# Nanobody substitutions against a bacterial GIY-YIG domain-containing protein

The target is a GIY-YIG domain-containing protein from bacteria: MERGGCVYIITNYNNTTFYTGVTSDIQSRIYEHINHTHEHAFSKRYKLSKLVYYKFYPSIEEAINEEKRIKGGSRLKKITLIETLNPRWEDLYQKEVKHW

The starting nanobody, numbered sequentially along its chain: QVQLVESGGGVVQPGRSLRLSCAASGFTVSEYPMGWYRQAPGKQRELVARILPFSSSTNYADSVKGRFTISRDNSKNTMYLQMNSLKPEDTAVYYCAARRYSVVAGRQEYWGQGTQVTVSS

Co-folded model of the target and the binder:
Amino acid sequence: MERGGCVYIITNYNNTTFYTGVTSDIQSRIYEHINHTHEHAFSKRYKLSKLVYYKFYPSIEEAINEEKRIKGGSRLKKITLIETLNPRWEDLYQKEVKHW
Amino acid sequence: QVQLVESGGGVVQPGRSLRLSCAASGFTVSEYPMGWYRQAPGKQRELVARILPFSSSTNYADSVKGRFTISRDNSKNTMYLQMNSLKPEDTAVYYCAARRYSVVAGRQEYWGQGTQVTVSS
């Protein structure tokens, strides 16, 4: 049985630098970013830990395809995507995901 | 309208197994974070097992890891907790829960009524 996946976008305090990723466990992955455990070089270097977007897909293949689409898009497209679902730029980990 | 109904609790001897069910209506179980929680008399409610949308990930409390398994059956819109090798310490009321978030409504939690599990030594 195929397992789902989650596409996410994290940013810094000032919402100026974005990292798009994909994971099977968004709660654990964002915890790792916040605590700099098993962190990717890019997200560690730019101190990216604020979760501003996530979306689950029924298969990991769909999630990976969407991650590639988002990564390949412009900065403005990423901002538009984020603001459609999170217009107040809230930290979705702190508000929701950590309480799961 | 969201509704969660637990079933499958009972009284069993140590070492035995039980399977809890959480039947959902008003939403699709595969699309939301869900979990099983338990509360023993005089104690705080604690997480037992969590499953993320589309079964992307599962997590367990250390005290039940290796003995309990969380799963979902989308055709029946039902979440399960398979509890093997039960111990007296597992005695509690077990609750299923679903969680949602929207920027407009904030955090929304839905809980079942609970089902009693008693493991008598």

Every structure and binding outcome here comes from computation, and none has been measured.

## Step 1: Arg50 to Lys

The binder's Arg50, in CDR2, hydrogen-bonds to target Gln27 and rests against both Gln27 and Trp100. Lys in its place is predicted to favor binding over the starting design and is carried forward.

Lys50 keeps the bond to Gln27 and adds one to the backbone of Trp100. Its compact amine may reach that backbone more easily than the broad guanidinium of Arg.

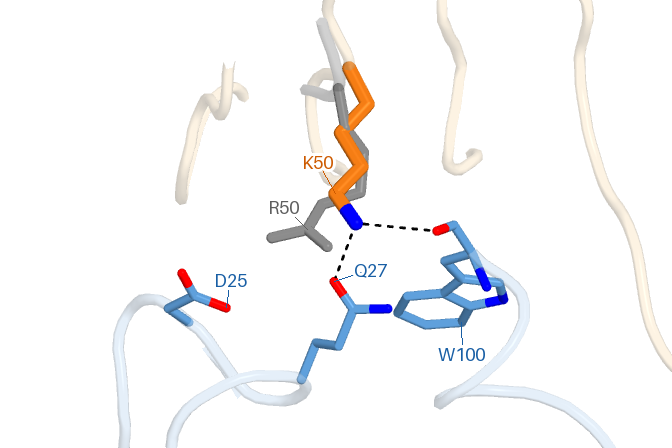
Binder Arg50 (old side chain, gray) to Lys (new, orange), with target Asp25, Gln27 and Trp100 in blue. Each close-up shows one of several predicted models, with close polar atoms joined by dashes; some don't hold up in repeat predictions, and the text doesn't count them.

## Step 2: Phe54 to Val

Phe54 in CDR2 lies against target Phe56, Tyr57 and Pro58, and its backbone hydrogen-bonds to that of target Gly4. Set against the best design so far, the Val variant has far inferior predicted binding, so Phe stays.

The variant has no reliably modelled placement on the target. Short, β-branched Val probably cannot span this hydrophobic patch and may also strain the loop.

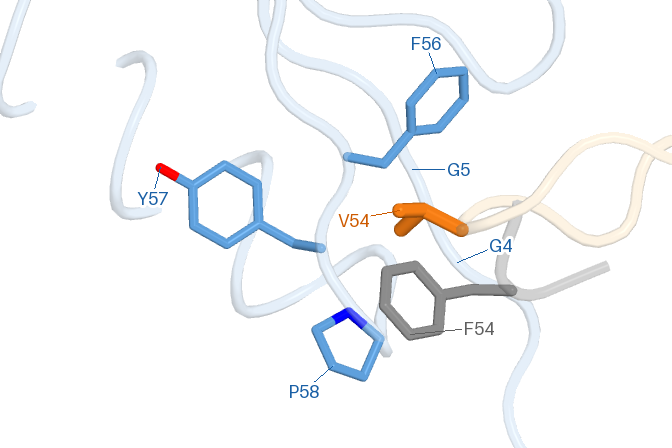
Phe54 to Val, overlaid on the earlier design's pose, with target Gly4, Phe56, Tyr57 and Pro58.

## Step 3: Val103 to Ile

Val103 in CDR3 leans on target Pro87. Introduced into this binder, Ile is a neutral change for computed binding and is not kept.

Ile103 only grazes target Leu85, Asn86, Arg88 and Glu90, which suggests that this loop offers no pocket for the extra carbon.

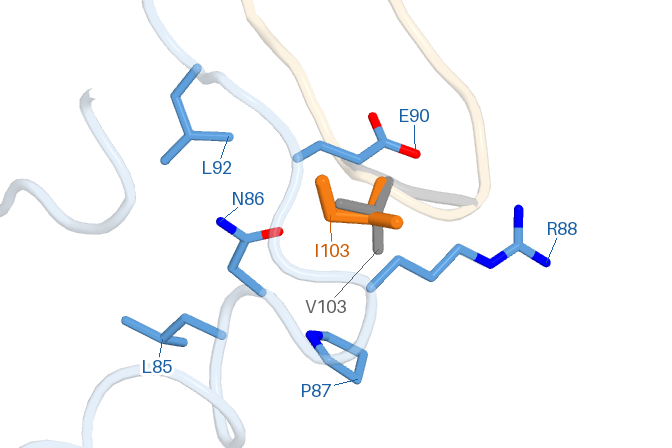
Val103 to Ile, with target Leu85, Asn86, Pro87, Arg88 and Glu90.

## Step 4: Pro33 to Ala

Pro33 in CDR1 sits against target Trp100. After substitution with Ala, the binder is expected to hold the target more loosely than the best design so far does, and Pro remains.

Ala33 still meets Trp100, and binder Tyr101 even gains contact with target Leu92, so the contacts do not explain the loss. Proline's ring may steady the loop or fit the indole more closely.

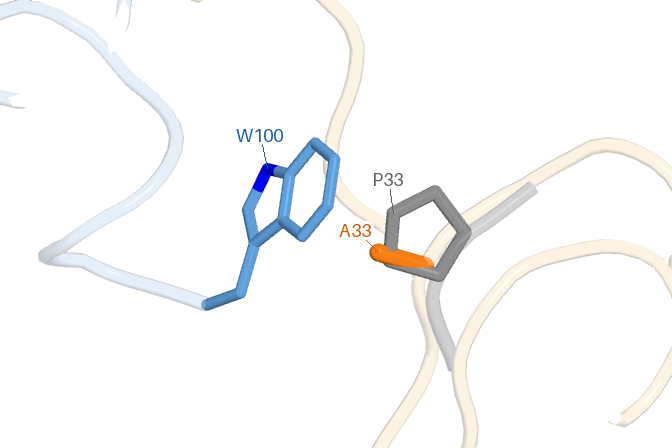
Pro33 to Ala, beside target Trp100.

## Step 5: Gln108 to Glu

Gln108 in CDR3 makes no lasting contact with the target. It seems that Glu, when placed in the best design so far, is inconsequential for predicted binding, and Gln is retained.

Glu108 does not engage the target either, so its charge is probably too distant to matter.

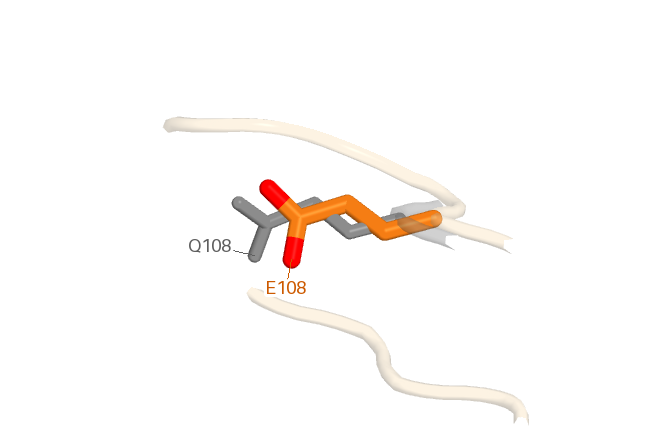
Gln108 to Glu, with no target residue near enough to draw.

## Step 6: Arg107 to Thr

Arg107 in CDR3 lies along target Glu96 and His99. The Thr variant is set against the best design so far, and its modelled binding is superior. It is carried forward with Lys50.

Thr107 hydrogen-bonds to Glu96, and binder Arg99 gains a salt bridge to the same carboxylate. A short polar residue plausibly serves Glu96 while leaving room for Arg99 to reach it.

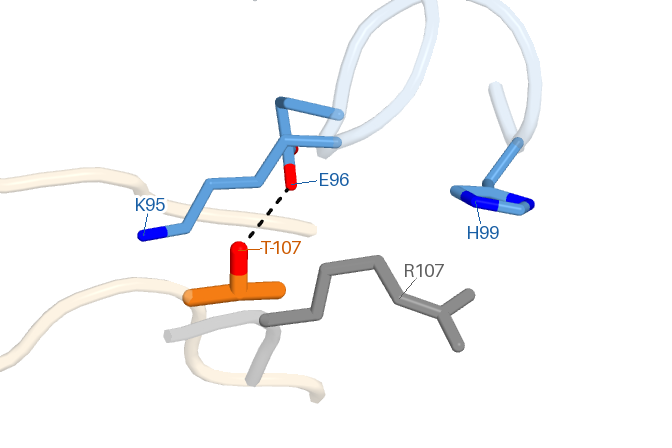
Arg107 to Thr, with target Lys95, Glu96 and His99.

## Step 7: Phe54 to Tyr

This substitution adds a hydroxyl to the CDR2 ring that covers target Phe56, Tyr57 and Pro58. The change is predicted to be neutral for binding and is not adopted.

Tyr54 preserves those contacts and the backbone bond to target Gly4, while binder Val103 loses touch with target Pro87. The ring appears to do the work, with nothing gained from the hydroxyl.

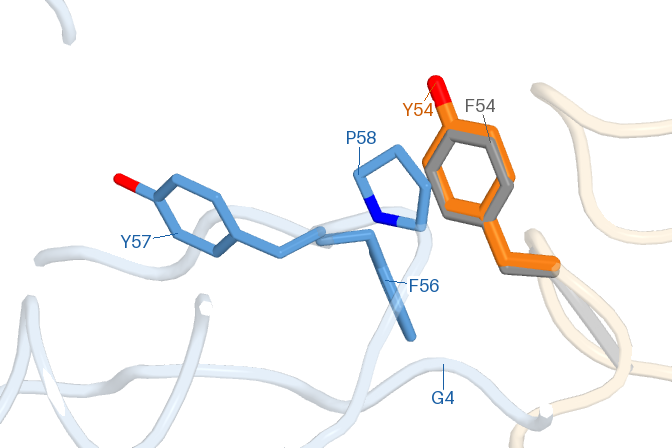
Phe54 to Tyr, with target Gly4, Phe56, Tyr57 and Pro58.

## Step 8: Thr107 to Lys

Thr107 in CDR3 hydrogen-bonds to target Glu96. With Lys there, the binder is predicted to hold on far more loosely than the best design so far, so Thr stays.

Lys107 bonds instead to the backbone of target Lys95, and the salt bridge from binder Arg99 to Glu96 disappears. That bridge is absent with both Arg and Lys at 107, suggesting that a long cation here crowds or repels Arg99.

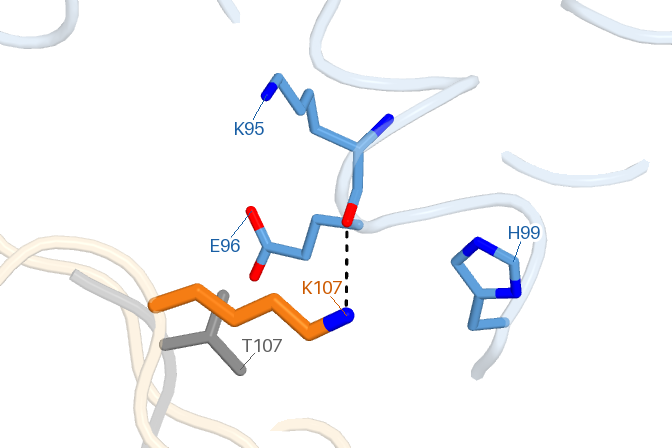
Thr107 to Lys, with target Lys95, Glu96 and His99.

## Step 9: Ser56 to Asp

Ser56 in CDR2 nestles against target Gly4 and Ser24, hydrogen-bonding to the Ser24 backbone and, through its own backbone, to target Arg3. Asp seems highly unfavorable to computed binding and is dropped.

No dependable bound arrangement emerges. A carboxylate cannot donate a hydrogen bond as the hydroxyl can, and is probably costly to bury in so close a fit.

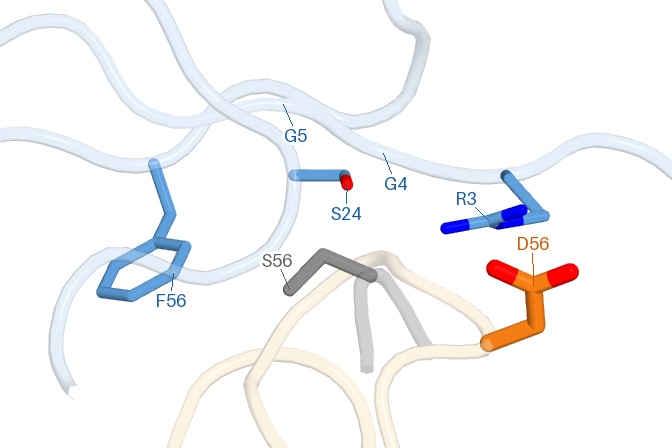
Ser56 to Asp, overlaid on the earlier design's pose, with target Arg3, Gly4 and Ser24.

## Step 10: Phe54 to Met

Here a flexible thioether replaces the CDR2 ring resting on target Phe56, Tyr57 and Pro58. The variant's predicted binding is indistinguishable from that of the best design so far, which keeps Phe.

Met54 reaches the same residues and holds the backbone bond to target Gly4. Taken with Tyr and Val, this suggests that hydrophobic reach matters more than aromaticity.

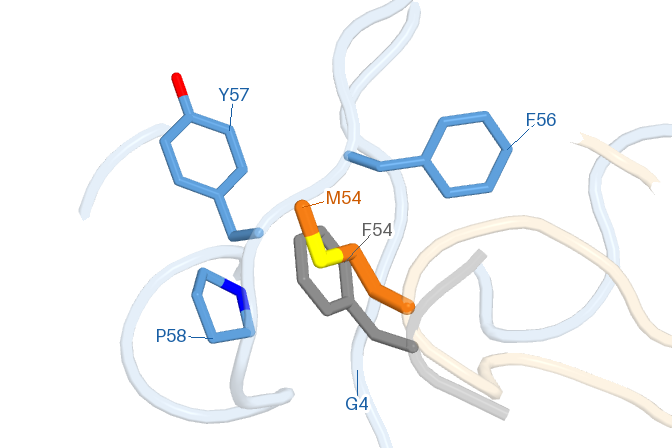
Phe54 to Met, with target Gly4, Phe56, Tyr57 and Pro58.

## Step 11: Pro33 to Glu

Pro33 provides CDR1's contact with target Trp100. Introduced into this binder, Glu is a large setback for modelled binding and is discarded.

The complex can no longer be predicted with confidence. Like Ala, Glu gives up the proline ring, and putting a charge against the indole probably adds to the cost.

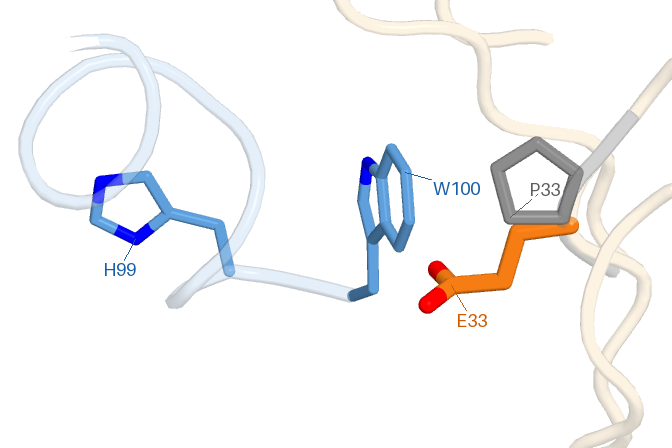
Pro33 to Glu, overlaid on the earlier design's pose, with target His99 and Trp100.

## Step 12: Ser56 to Thr

Ser56 in CDR2 fits against target Gly4 and Ser24, with hydrogen bonds to Arg3 and Ser24. After the change to Thr, the expected hold is looser than that of the best design so far, and Ser remains.

Thr56 loses those bonds and touches target Gly4, Gly5 and Phe56. Target Asp25 also loses its contact with binder Leu52 and its hydrogen bond with binder Ser57. The added methyl apparently displaces this stretch of the loop.

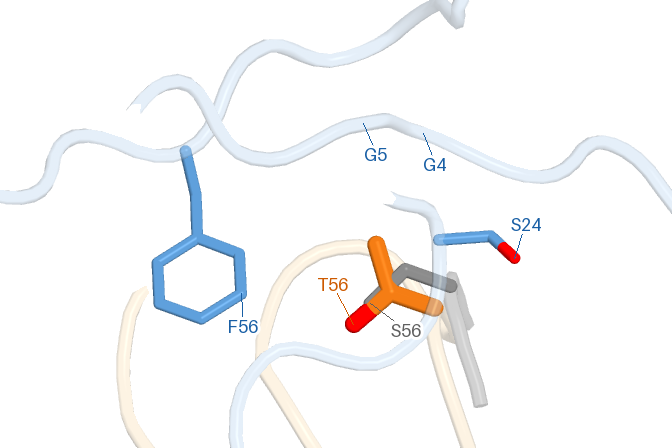
Ser56 to Thr, with target Gly4, Gly5, Ser24 and Phe56.

## Step 13: Tyr101 to Phe

Tyr101 in CDR3 rests on target Glu96. It seems that Phe, when placed in the best design so far, is favorable to predicted binding. It is kept alongside Lys50 and Thr107.

Phe101 contacts target Leu92 and Lys95 as well as Glu96. Without a hydroxyl to satisfy, the ring likely settles better against the leucine and the aliphatic stems of the charged residues.

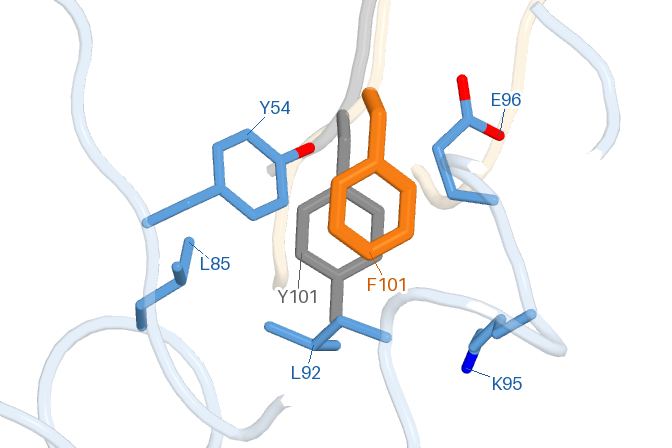
Tyr101 to Phe, with target Tyr54, Leu85, Leu92, Lys95 and Glu96.

## Step 14: Ser57 to Arg

Ser57 in CDR2 touches and hydrogen-bonds to target Asp25. Compared with the best design so far, the Arg variant has inferior computed binding and is set aside.

Arg57 forms a salt bridge with Asp25, but binder Leu52 loses contact with that residue, and binder Ser56 leaves target Ser24 and meets target Phe56. The new charge pair seemingly cannot repay the disturbance to its neighbors.

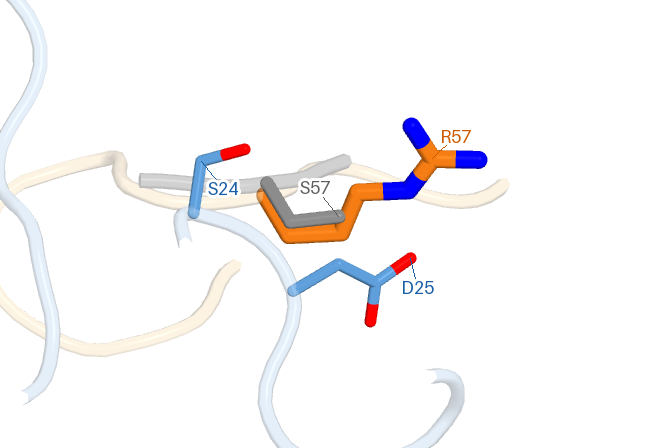
Ser57 to Arg, with target Ser24 and Asp25.

## Step 15: Asn59 to Tyr

Asn59 in CDR2 only brushes target Asp25. Introduced here, Tyr is a predicted setback for binding, so Asn stays.

Tyr59 finds no stable partner on the target, and binder Arg99 loses contact with target Trp100. The effect may be indirect, but the contacts do not show how it arises.

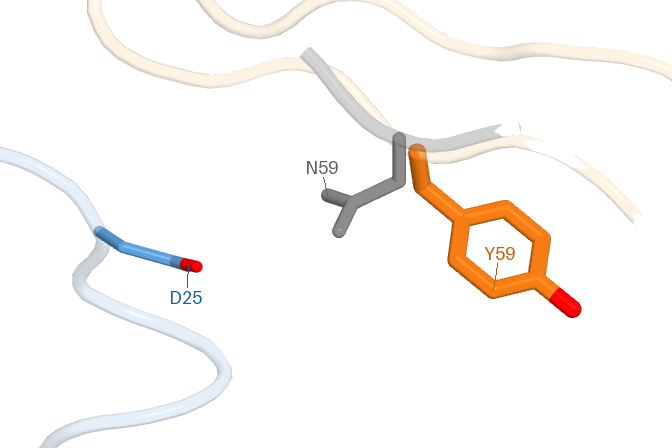
Asn59 to Tyr, with target Asp25.

## Step 16: Leu52 to Lys

Leu52 in CDR2 lies against target Asp25 and Trp100. After substitution with Lys, the binder is predicted to hold on much more loosely than the best design so far, and Leu is retained.

The variant's position on the target is uncertain. Despite the nearby aspartate, the site probably needs nonpolar bulk beside the tryptophan.

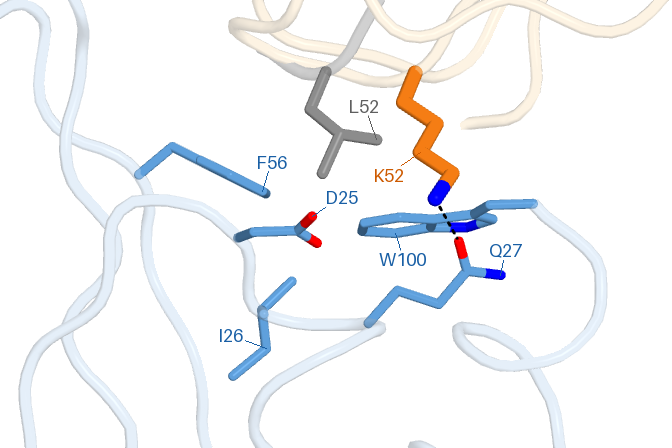
Leu52 to Lys, with target Asp25, Ile26, Gln27, Phe56 and Trp100.

## Step 17: Leu52 to Arg

Arg now replaces the same CDR2 leucine, which contacts target Asp25 and Trp100. In the best design so far, it seems strongly unfavorable to modelled binding and is not kept.

Again no trustworthy complex is predicted. Both results suggest that the space is too enclosed for a long, charged side chain.

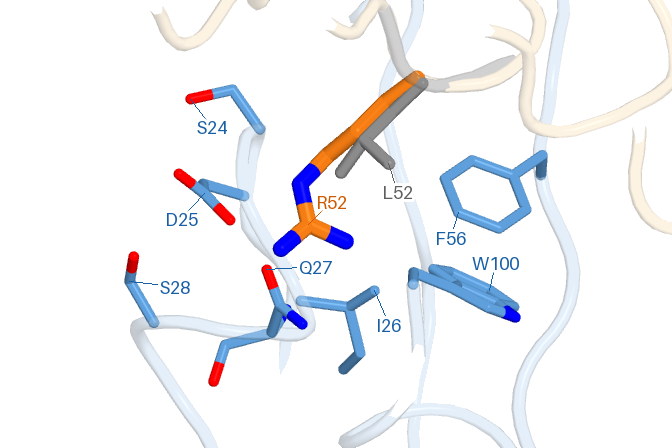
Leu52 to Arg, overlaid on the earlier design's pose, with target Asp25, Ile26, Gln27, Phe56 and Trp100.

## The resulting design: Arg50 to Lys, Tyr101 to Phe and Arg107 to Thr

The best design overall carries these three substitutions: QVQLVESGGGVVQPGRSLRLSCAASGFTVSEYPMGWYRQAPGKQRELVAKILPFSSSTNYADSVKGRFTISRDNSKNTMYLQMNSLKPEDTAVYYCAARRFSVVAGTQEYWGQGTQVTVSS

Its predicted binding is far better than that of the starting nanobody, although the interface is modelled with only moderate confidence.

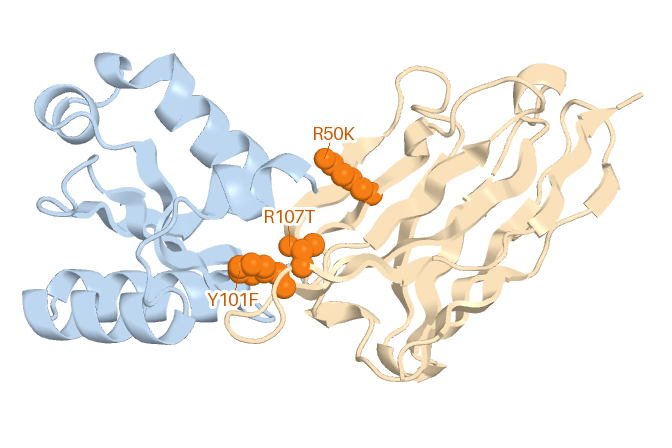
The whole final complex, with the target pale blue, the binder pale orange and binder Lys50, Phe101 and Thr107 as orange spheres.

## What this target wants from a binder

The predictions favor nonpolar side chains around target Trp100, supplied by binder Pro33 and Leu52, with Lys50 bonding to target Gln27 and the Trp100 backbone. Binder position 54 needs enough hydrophobic reach to cover target Phe56, Tyr57 and Pro58, and Phe, Tyr and Met serve about equally. Serines at binder positions 56 and 57 suit the close approach to target Gly4, Ser24 and Asp25.

In CDR3, the favored arrangement puts Phe101 against target Leu92, Lys95 and Glu96, while short, polar Thr107 shares Glu96 with the salt-bridging binder Arg99. The conservative changes tried at binder positions 103 and 108 make little difference.

The predictions weigh most heavily against an acid at binder position 33 or 56, a long cation at 52, Lys at 107 and Val at 54. They also disfavor Ala33, Thr56, Arg57 and Tyr59. A nearby target charge is not reason enough to add its opposite, since the modelled interface appears to depend more on side chains that fit without displacing their neighbors.